The site on this bacterial SnoaL-like domain-containing protein poses a problem of mixed chemistry. Its strands, helical turns and loops place aromatic and aliphatic side chains beside acids, lysines and hydroxyl groups. A binder has to cover the nonpolar surface while compensating the neighbouring polar groups for the water they lose.

Target sequence: MQTNKDILIRANEAVAAGRYEEFLSYCDDDSVWTFVGDEVLEGKVAIRSYMEKTYIEPPIFDVEQLVGEGDYVTAVGKITLTDAHKKSTVYDYCDIWRVKEGKLFTLKAFVIENK

Starting nanobody (VHH) sequence: AVQLQASGGGFVQPGGSLRLSCAASGFPLSRHTVGWFRQAPGKEREFVSAIDRDGDSTYYADSVKGRFTISRDNSKNTVYLQMNSLRAEDTATYYCARAPMLVPSVSVTEDQYSVWGQGTQVTVSS

This is the structural model for those sequences.
């Protein structure tokens, strides 16, 4: 049985492997990503553009907790991103996903660097 | 509200100096790459200078190297552009902008900047 957690797990496996168009196939056409205090991305075009600019190399997820309730799936853990100078930065993150009709619909993300 | 405010423009003679300020409100500017762009009438907006979020790296368009200096003062949540030895071709509306926090450091392309300030006019004329 496919759960909302399973949908997110499969989508994130695609991102971590650099298969970004596969990841986008899990997303609703009208998906909205909110990075709290930073950006709001509306629709797949904006999301694709952001991923292309941000993911110089595929992100590395270290998921510490995955909590599902109703339409929501929350992932908490660490994400590692590598910049254009090959410098890696580890962020603590909390991603609150809402799933609609088997698709990732909205993301509310808290991404914090503990420097 | 997330806002950038560019200021410090004005009229100046060739060879003169101006200091532009880009003050941020609603967010800590220290987490973002900040860029300065300019647009003269009838021309496309062009890159002028940028400073990365760590402050370790600064970048300049060839046309301004040696004359312009970008800096940041995180205690004032502000980035500055010191413009020396100004020339007539520096006449433009100057814009500051920031990239999203997670976008890698400096970019010369304006599409990597997501929050833009209102412009400030610099006019270099005798």
């Amino acid at each position: 049985m496919q759960t909302n957690k399973d949908i997110l797990i499969r989508a994130n496996e695609a991102v971590a492997a650099g298969r970004y168009e596969e990841f986008l196939s899990y997303c609703d056409d009208d998906s909205v990503w909110t990075f709290v205090g930073d950006e709001v991305l509306e629709g797949k075009v904006a999301i694709r553009s952001y991923m292309e600019k941000t993911y110089i190399e595929p992100p590395i997820f270290d998921v510490e907790q995955l909590v599902g309730e109703g339409d929501y799936v929350t992932a908490v853990g660490k994400i590692t991103l590598t910049d254009a100078h090959k410098k890696s930065t580890v962020y603590d993150y909390c991603d609150i996903w809402r799933v609609k009709e088997g698709k990732l619909f909205t993301l509310k993300a808290f991404v914090i660097e503990n420097k | 509200a997330v806002q950038l405010q560019a200021s410090g423009g004005g009229f100046v003679q060739p060879g003169g100096s101006l200091r532009l300020s880009c003050a941020a409100s609603g967010f800590p500017l220290s987490r973002h790459t900040v860029g300065w762009f300019r647009q003269a009438p009838g021309k496309e907006r062009e890159f002028v200078s940028a400073i990365d979020r760590d402050g370790d790296s600064t970048y300049y368009a060839d046309s301004v190297k040696g004359r312009f200096t970008i800096s940041r003062d995180n205690s004032k949540n502000t980035v500055y552009l010191q413009m020396n030895s100004l020339r007539a071709e520096d006449t433009a509306t100057y814009y500051c902008a920031r990239a999203p926090m997670l976008v890698p450091s400096v970019s010369v392309t304006e599409d990597q900047y997501s929050v833009w300030g209102q412009g400030t006019q610099v006019t270099v004329s005798s």

Every structure and binding outcome here is a computational prediction, and none comes from an assay. Numbering is sequential along each chain, with no antibody scheme applied. All replacements are in the binder, whose three variable loops are CDR1, CDR2 and CDR3.

## Design 1: P104R, Q112M

Both replacements fall in CDR3. The starting nanobody cannot be placed reliably on the target, so P104 and Q112 have no assignable contacts.

The design is a better predicted binder, and both replacements are kept. R104 hydrogen-bonds to target T89 and Y91, despite the nearby positive charge of target K87, and M112 rests against target K53. Either could be helping to anchor the loop.

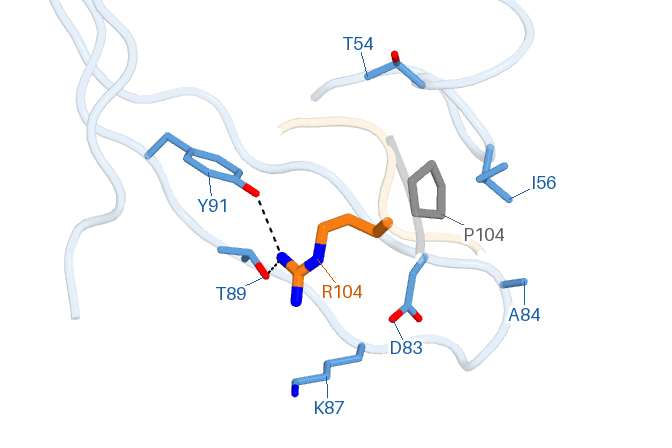
P104R near target K87, T89 and Y91, with the old side chain gray, the new one orange and target residues blue. In every panel, a dashed line is a polar contact in that particular model; some don't hold up in repeat predictions, and the text doesn't count them.

## Design 2: V103D, D111E

In CDR3, V103 lies against target K53, while D111 makes a backbone hydrogen bond to that lysine.

This is a poorer predicted binder than design 1, and its placement is uncertain. An acid near lysine looks attractive, but trading a nonpolar contact for a charge that must shed water may be costly. D111E could also contribute.

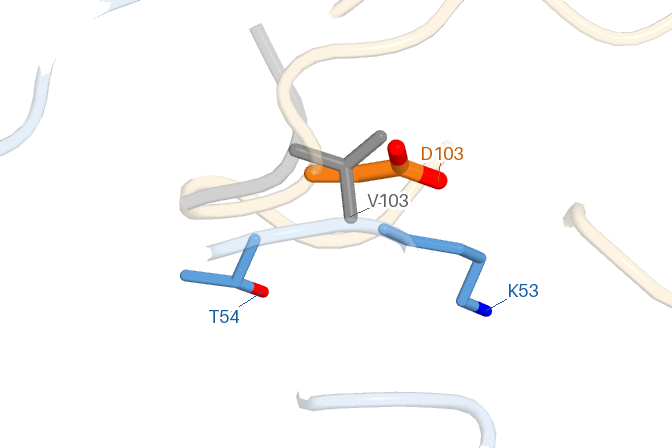
V103D beside target K53 and T54.

## Design 3: D54S, R104V

D54 in CDR2 has no lasting target contact. R104 hydrogen-bonds to target T89 and Y91.

The pair gives a poorer predicted binder, so design 1 stands. S54 finds no partner, and V104 leans on target D83. Valine's side chain cannot hydrogen-bond, a loss that probably outweighs any relief of repulsion from target K87.

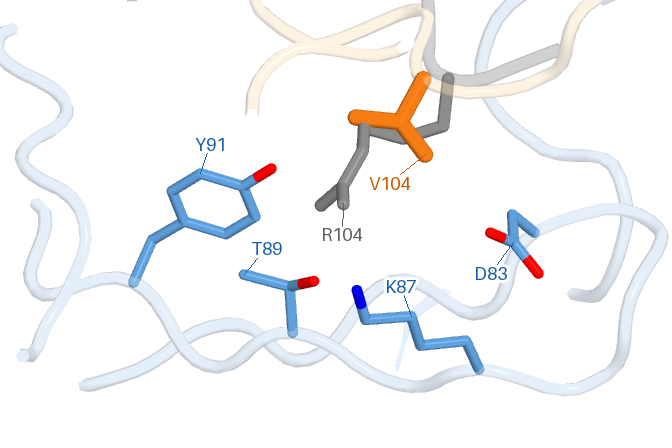
R104V among target D83, K87, T89 and Y91.

## Design 4: P28T, V103T

P28 in CDR1 does not engage the target, whereas V103 touches target K53.

A better predicted binder results and becomes the best design so far. T28 stays out of contact. T103 keeps valine's branched shape, fits against target K53 and T54, and adds a hydrogen bond to the latter, the likeliest source of the gain. Elsewhere, binder D111 exchanges its backbone bond to target K53 for a salt bridge, and binder R98 loses its salt bridge to target E39.

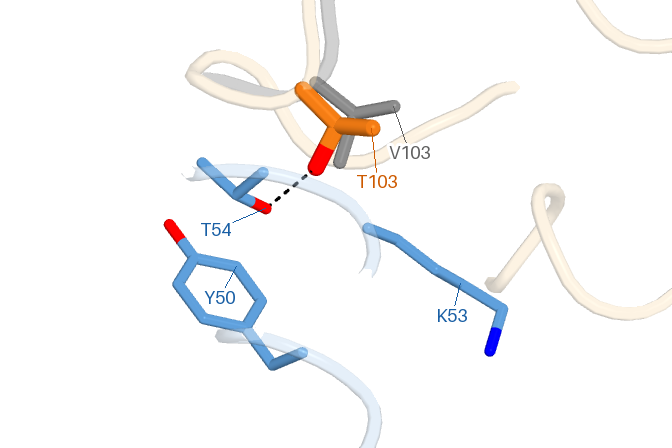
V103T beside target Y50, K53 and T54.

## Design 5: L29I, S105A, D111S

L29 in CDR1 has no regular target partner. In CDR3, S105 grazes target K53 and I56, and D111 forms a salt bridge with that lysine.

Compared with design 4, this is a poorer predicted binder and is dropped. I29 and A105 make no lasting contact, and S111 has only a backbone hydrogen bond to target K53. Losing the ion pair with nothing gained in return may explain the result.

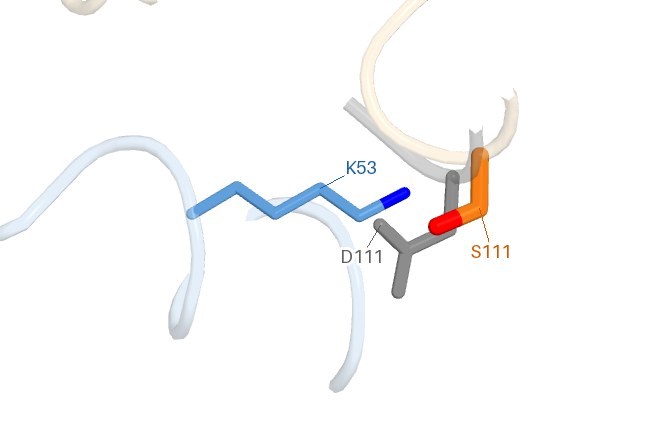
D111S beside target K53.

## Design 6: R104V, S114N

R104 touches target D83 and bonds to target T89 and Y91. S114, late in CDR3, hydrogen-bonds to target E39.

The result is a much poorer predicted binder than design 4. V104 retains only the D83 contact, and N114 bonds to the backbone of target D38 instead. Binder R53 and L102 gain contacts, but P100 and T103 lose theirs with target Y50 and K53, respectively. Removing two polar anchors may shift the loop away from the helix.

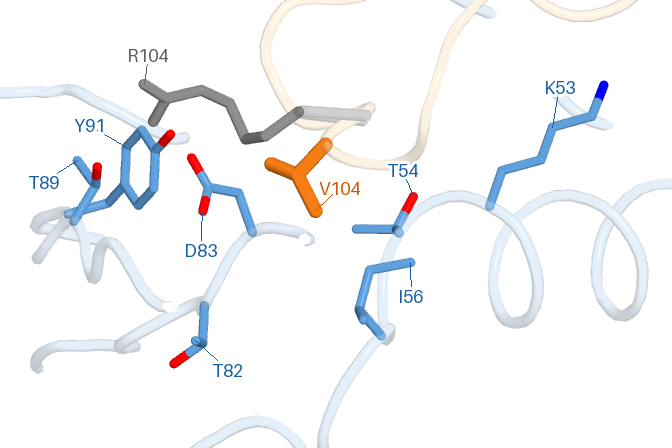
R104V near target D83, T89 and Y91.

## Design 7: L29I, A99I, S105A

L29 is off the interface. In CDR3, A99 brushes target E39, and S105 brushes target K53 and I56.

Together the replacements make a better predicted binder, and all three carry forward. None of the new residues holds a target contact, so the effect seems indirect. Binder R98 regains its salt bridge to target E39 and binder L102 meets target F35, although binder D111 returns from a salt bridge to a backbone bond with target K53. Design 5 shares L29I and S105A, which points to adding I99, retaining D111, or both as the difference.

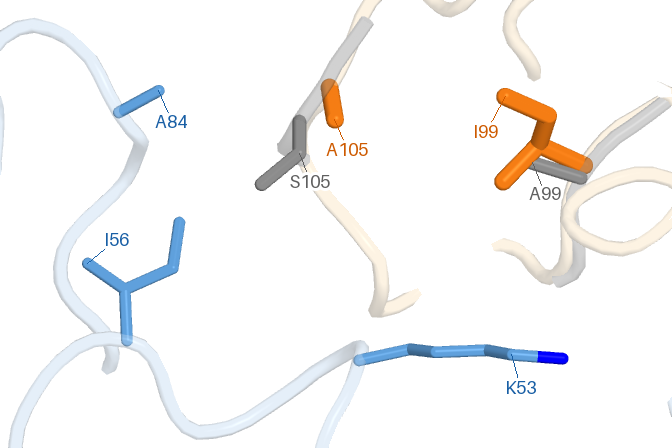
S105A and A99I, with target K53, I56 and A84.

## Design 8: T103V, R104P

Both positions revert to their starting residues. T103 hydrogen-bonds to target T54, and R104 to target T89 and Y91.

The reversion is a poorer predicted binder, leaving design 7 in place. V103 sits against target K53 and T54, and P104 against target T54, I56 and D83. Surface contact apparently does not repay the lost hydrogen bonds.

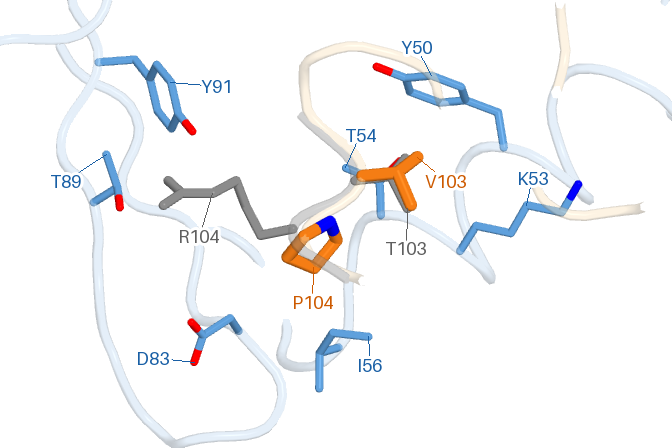
R104P and T103V near target K53, T54, D83, T89 and Y91.

## Design 9: R53E, S114Y

R53 in CDR2 forms a salt bridge with target E113, and S114 hydrogen-bonds to target E39.

This design is a far poorer predicted binder and is set aside. E53 has no stable partner, while Y114 lies against target E39 and L41 without the hydrogen bond. Reversing the charge near target E113 is a plausible cause, though the bulky tyrosine may share the blame.

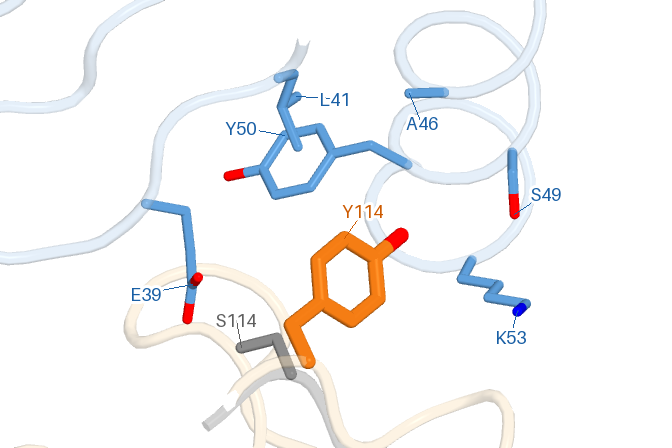
S114Y near target E39, L41 and Y50.

## Design 10: D54S, S114T

D54 still lacks a target partner, and S114 bonds to target E39.

The outcome is a poorer predicted binder than design 7. S54 remains unengaged, and T114 keeps the hydrogen bond while also pressing against target E39. These contacts do not explain the decline.

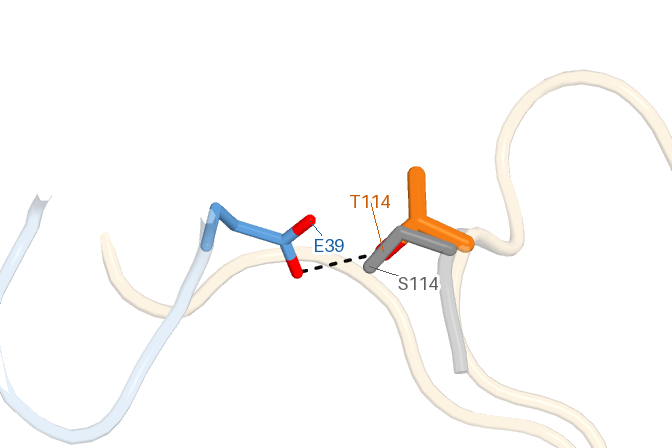
S114T beside target E39.

## Design 11: R53L, M101K, T103L

R53 pairs with target E113, and T103 bonds to target T54. M101 in CDR3 touches target V111 and makes a backbone hydrogen bond to target D38.

A much poorer predicted binder emerges, with no dependable position on the target, and it is discarded. The leucines cannot make the former polar bonds, and lysine brings charge to a nonpolar contact. Any of these could matter.

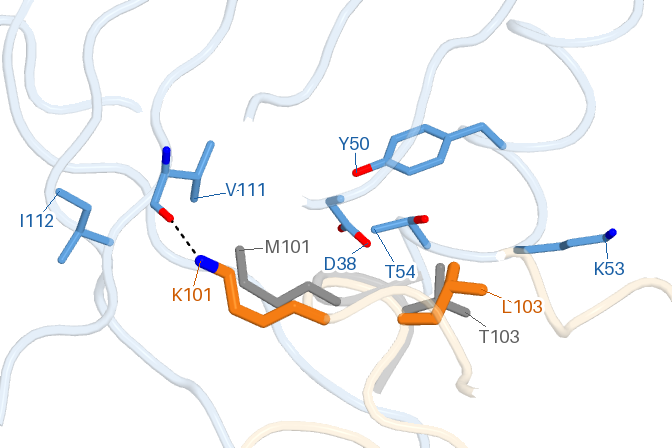
M101K and T103L near target D38, T54 and V111.

## Design 12: R31I, M101Q

R31 in CDR1 only skims target E113, while M101 contacts target V111 and D38.

Relative to design 7, this is a far poorer predicted binder. I31 has no lasting contact. Q101 keeps the backbone bond to target D38 and hydrogen-bonds to the backbone of target V111, and binder D54 gains a salt bridge to target K87. These additions may fail to replace methionine's nonpolar packing, and losing R31's charge could also hurt.

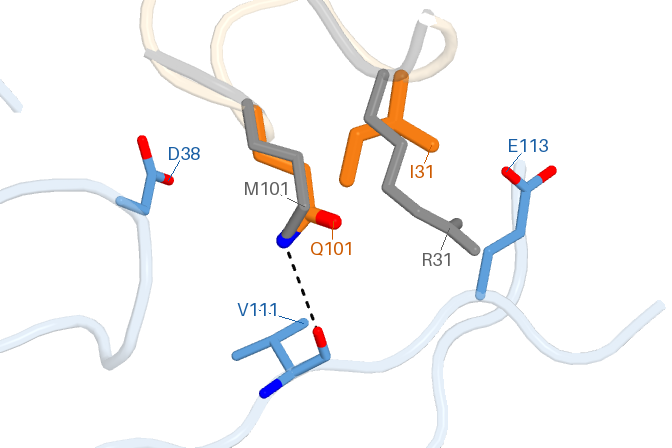
M101Q and R31I near target D38, V111 and E113.

## Design 13: T103V, R104V

T103 hydrogen-bonds to target T54, and its neighbour R104 to target T89 and Y91.

The two valines yield a much poorer predicted binder, so design 7 remains the best design so far. V103 touches target K53 and T54, and V104 touches target D83. Binder R53 gains a hydrogen bond to target Y91, but binder L102 leaves target F35. As in design 8, the missing bonds at 103 and 104 are the likely cost.

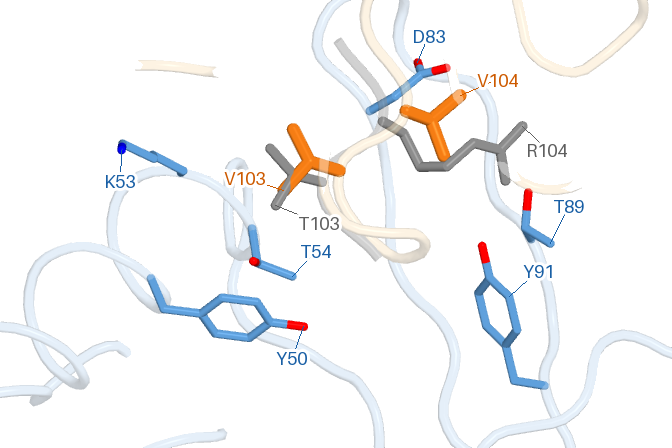
R104V and T103V near target T54, D83, T89 and Y91.

## Design 14: T33P, T109D

Neither T33 in CDR1 nor T109 in CDR3 touches the target consistently.

The design is a better predicted binder, and both replacements are adopted. P33 and D109 also stay out of contact, but binder R104 now lies against target T89, and binder A105 against target D83 and H85. A change in loop shape is possible, though neither replacement can be credited alone.

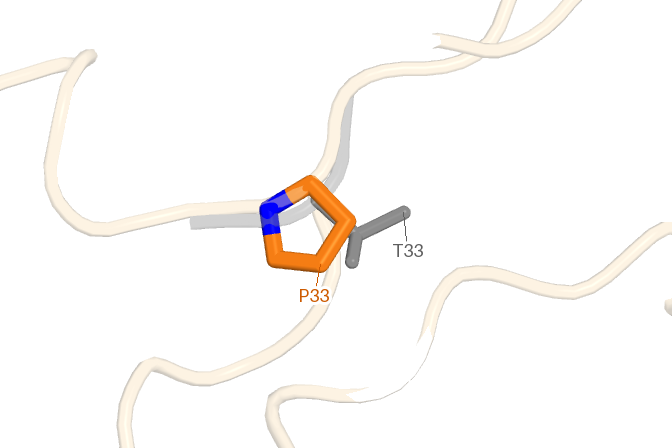
T33P, with no target residue close enough to draw.

## Design 15: T103D, S114K

The two hydroxyl-bearing residues each make a hydrogen bond, T103 to target T54 and S114 to target E39.

Charging both gives a far poorer predicted binder than design 14, with no reliable placement. Aspartate at 103 also accompanies an uncertain placement in design 2, suggesting that it suits this spot badly. Lysine may be too long for position 114, despite the acid nearby.

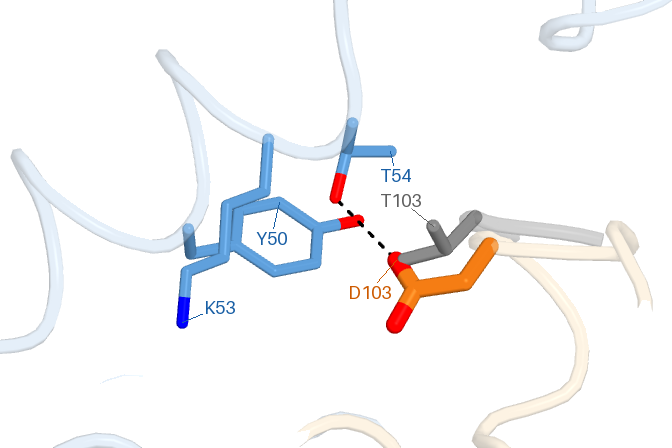
T103D beside target Y50, K53 and T54.

## Design 16: M101R, R104L

M101 contacts target V111 and D38. R104 bonds to target T89 and Y91 and now also forms a salt bridge with target E113.

This is a much poorer predicted binder, and design 14 stays. R101 pairs with target D38 and bonds to the backbone of target V111. L104 rests on target L81 and D83, while binder A105 loses target D83 and H85. The new salt bridge apparently cannot offset losing R104's polar network and M101's packing.

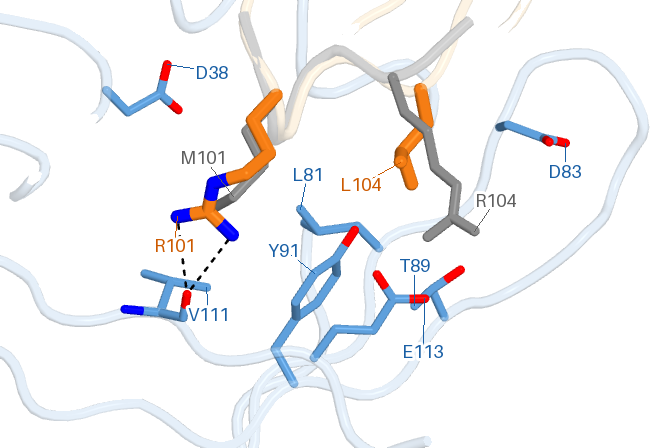
R104L and M101R near target D38, L81, D83, V111 and E113.

## Design 17: S57T, D111S

S57 in CDR2 has no persistent target contact. D111 makes only a backbone hydrogen bond to target K53.

The pair produces a better predicted binder and is retained. T57 is unengaged and S111 preserves the backbone bond, so the contacts leave the gain unexplained. Unlike in design 5, D111 has no salt bridge to lose, which may be why serine is tolerated here.

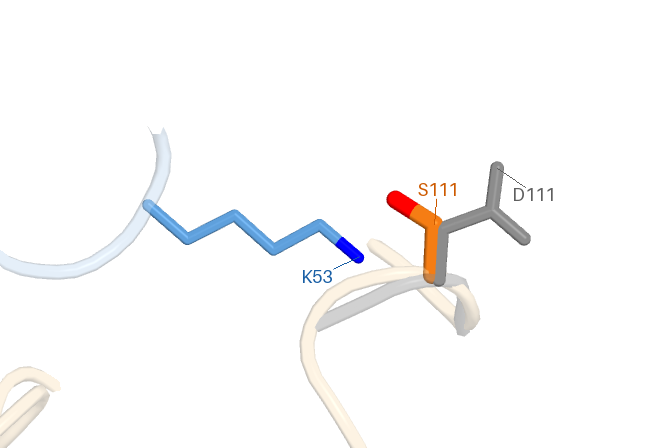
D111S next to target K53.

## Design 18: D54S, R104V

The replacements of design 3 recur, now on design 17. D54 has no regular partner, while R104 bonds to target T89, Y91 and E113.

The result is a far poorer predicted binder that cannot be placed with confidence, and neither replacement is kept. The drop may exceed that of design 3 because R104 now has a salt bridge to lose as well.

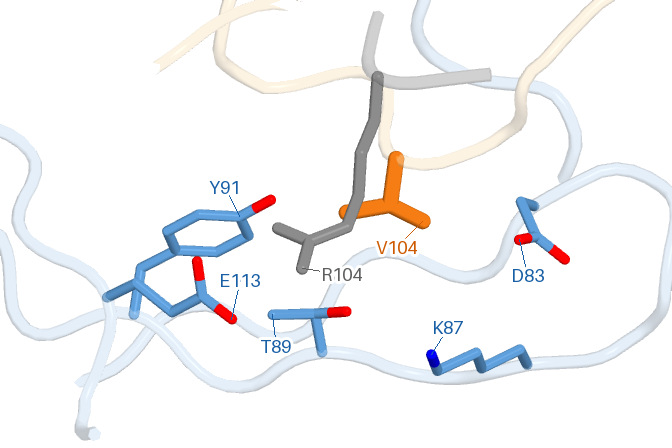
R104V among target D83, K87, T89, Y91 and E113.

## The final design and what the target favors

Design 17 is the best overall, a far better predicted binder than the start, with a confidently modelled interface. It carries P28T, L29I, T33P, S57T, A99I, V103T, P104R, S105A, T109D, D111S and Q112M.

Final sequence: AVQLQASGGGFVQPGGSLRLSCAASGFTISRHPVGWFRQAPGKEREFVSAIDRDGDTTYYADSVKGRFTISRDNSKNTVYLQMNSLRAEDTATYYCARIPMLTRAVSVDESMYSVWGQGTQVTVSS

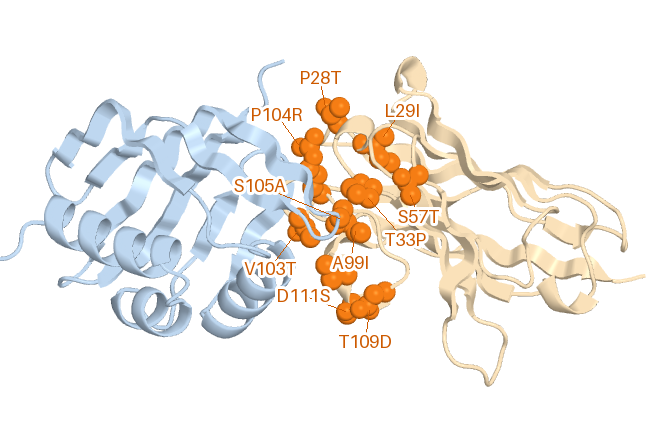
The final complex, with the target pale blue, the binder pale orange and side chains that differ from the start as orange spheres.

The predictions favor an interface carried by CDR3, with a nonpolar centre. Binder P100 meets target E39 and Y50, M101 meets target V111, and L102 meets target F35, L81, Y91 and V111. Binder A105 adds contact with the target's D83 to H85 stretch, and M112 with target K53.

Around that centre they favor specific polar partners: threonine at 103 for target T54, arginine at 104 for target T89, Y91 and E113, and serine at 114 for target E39. Binder R53 pairs with target E113, and R98 with target D38 and E39. Position 111 bonds through the backbone and need not be acidic.

The predictions disfavor nonpolar residues at 104, aspartate or nonpolar residues at 103, polar or charged residues at 101, larger residues at 114, and loss of arginine at 53. Because every design combines replacements, these preferences are inferred from recurring patterns. The clearest is that a new contact seldom appears to make up for an established one that is removed.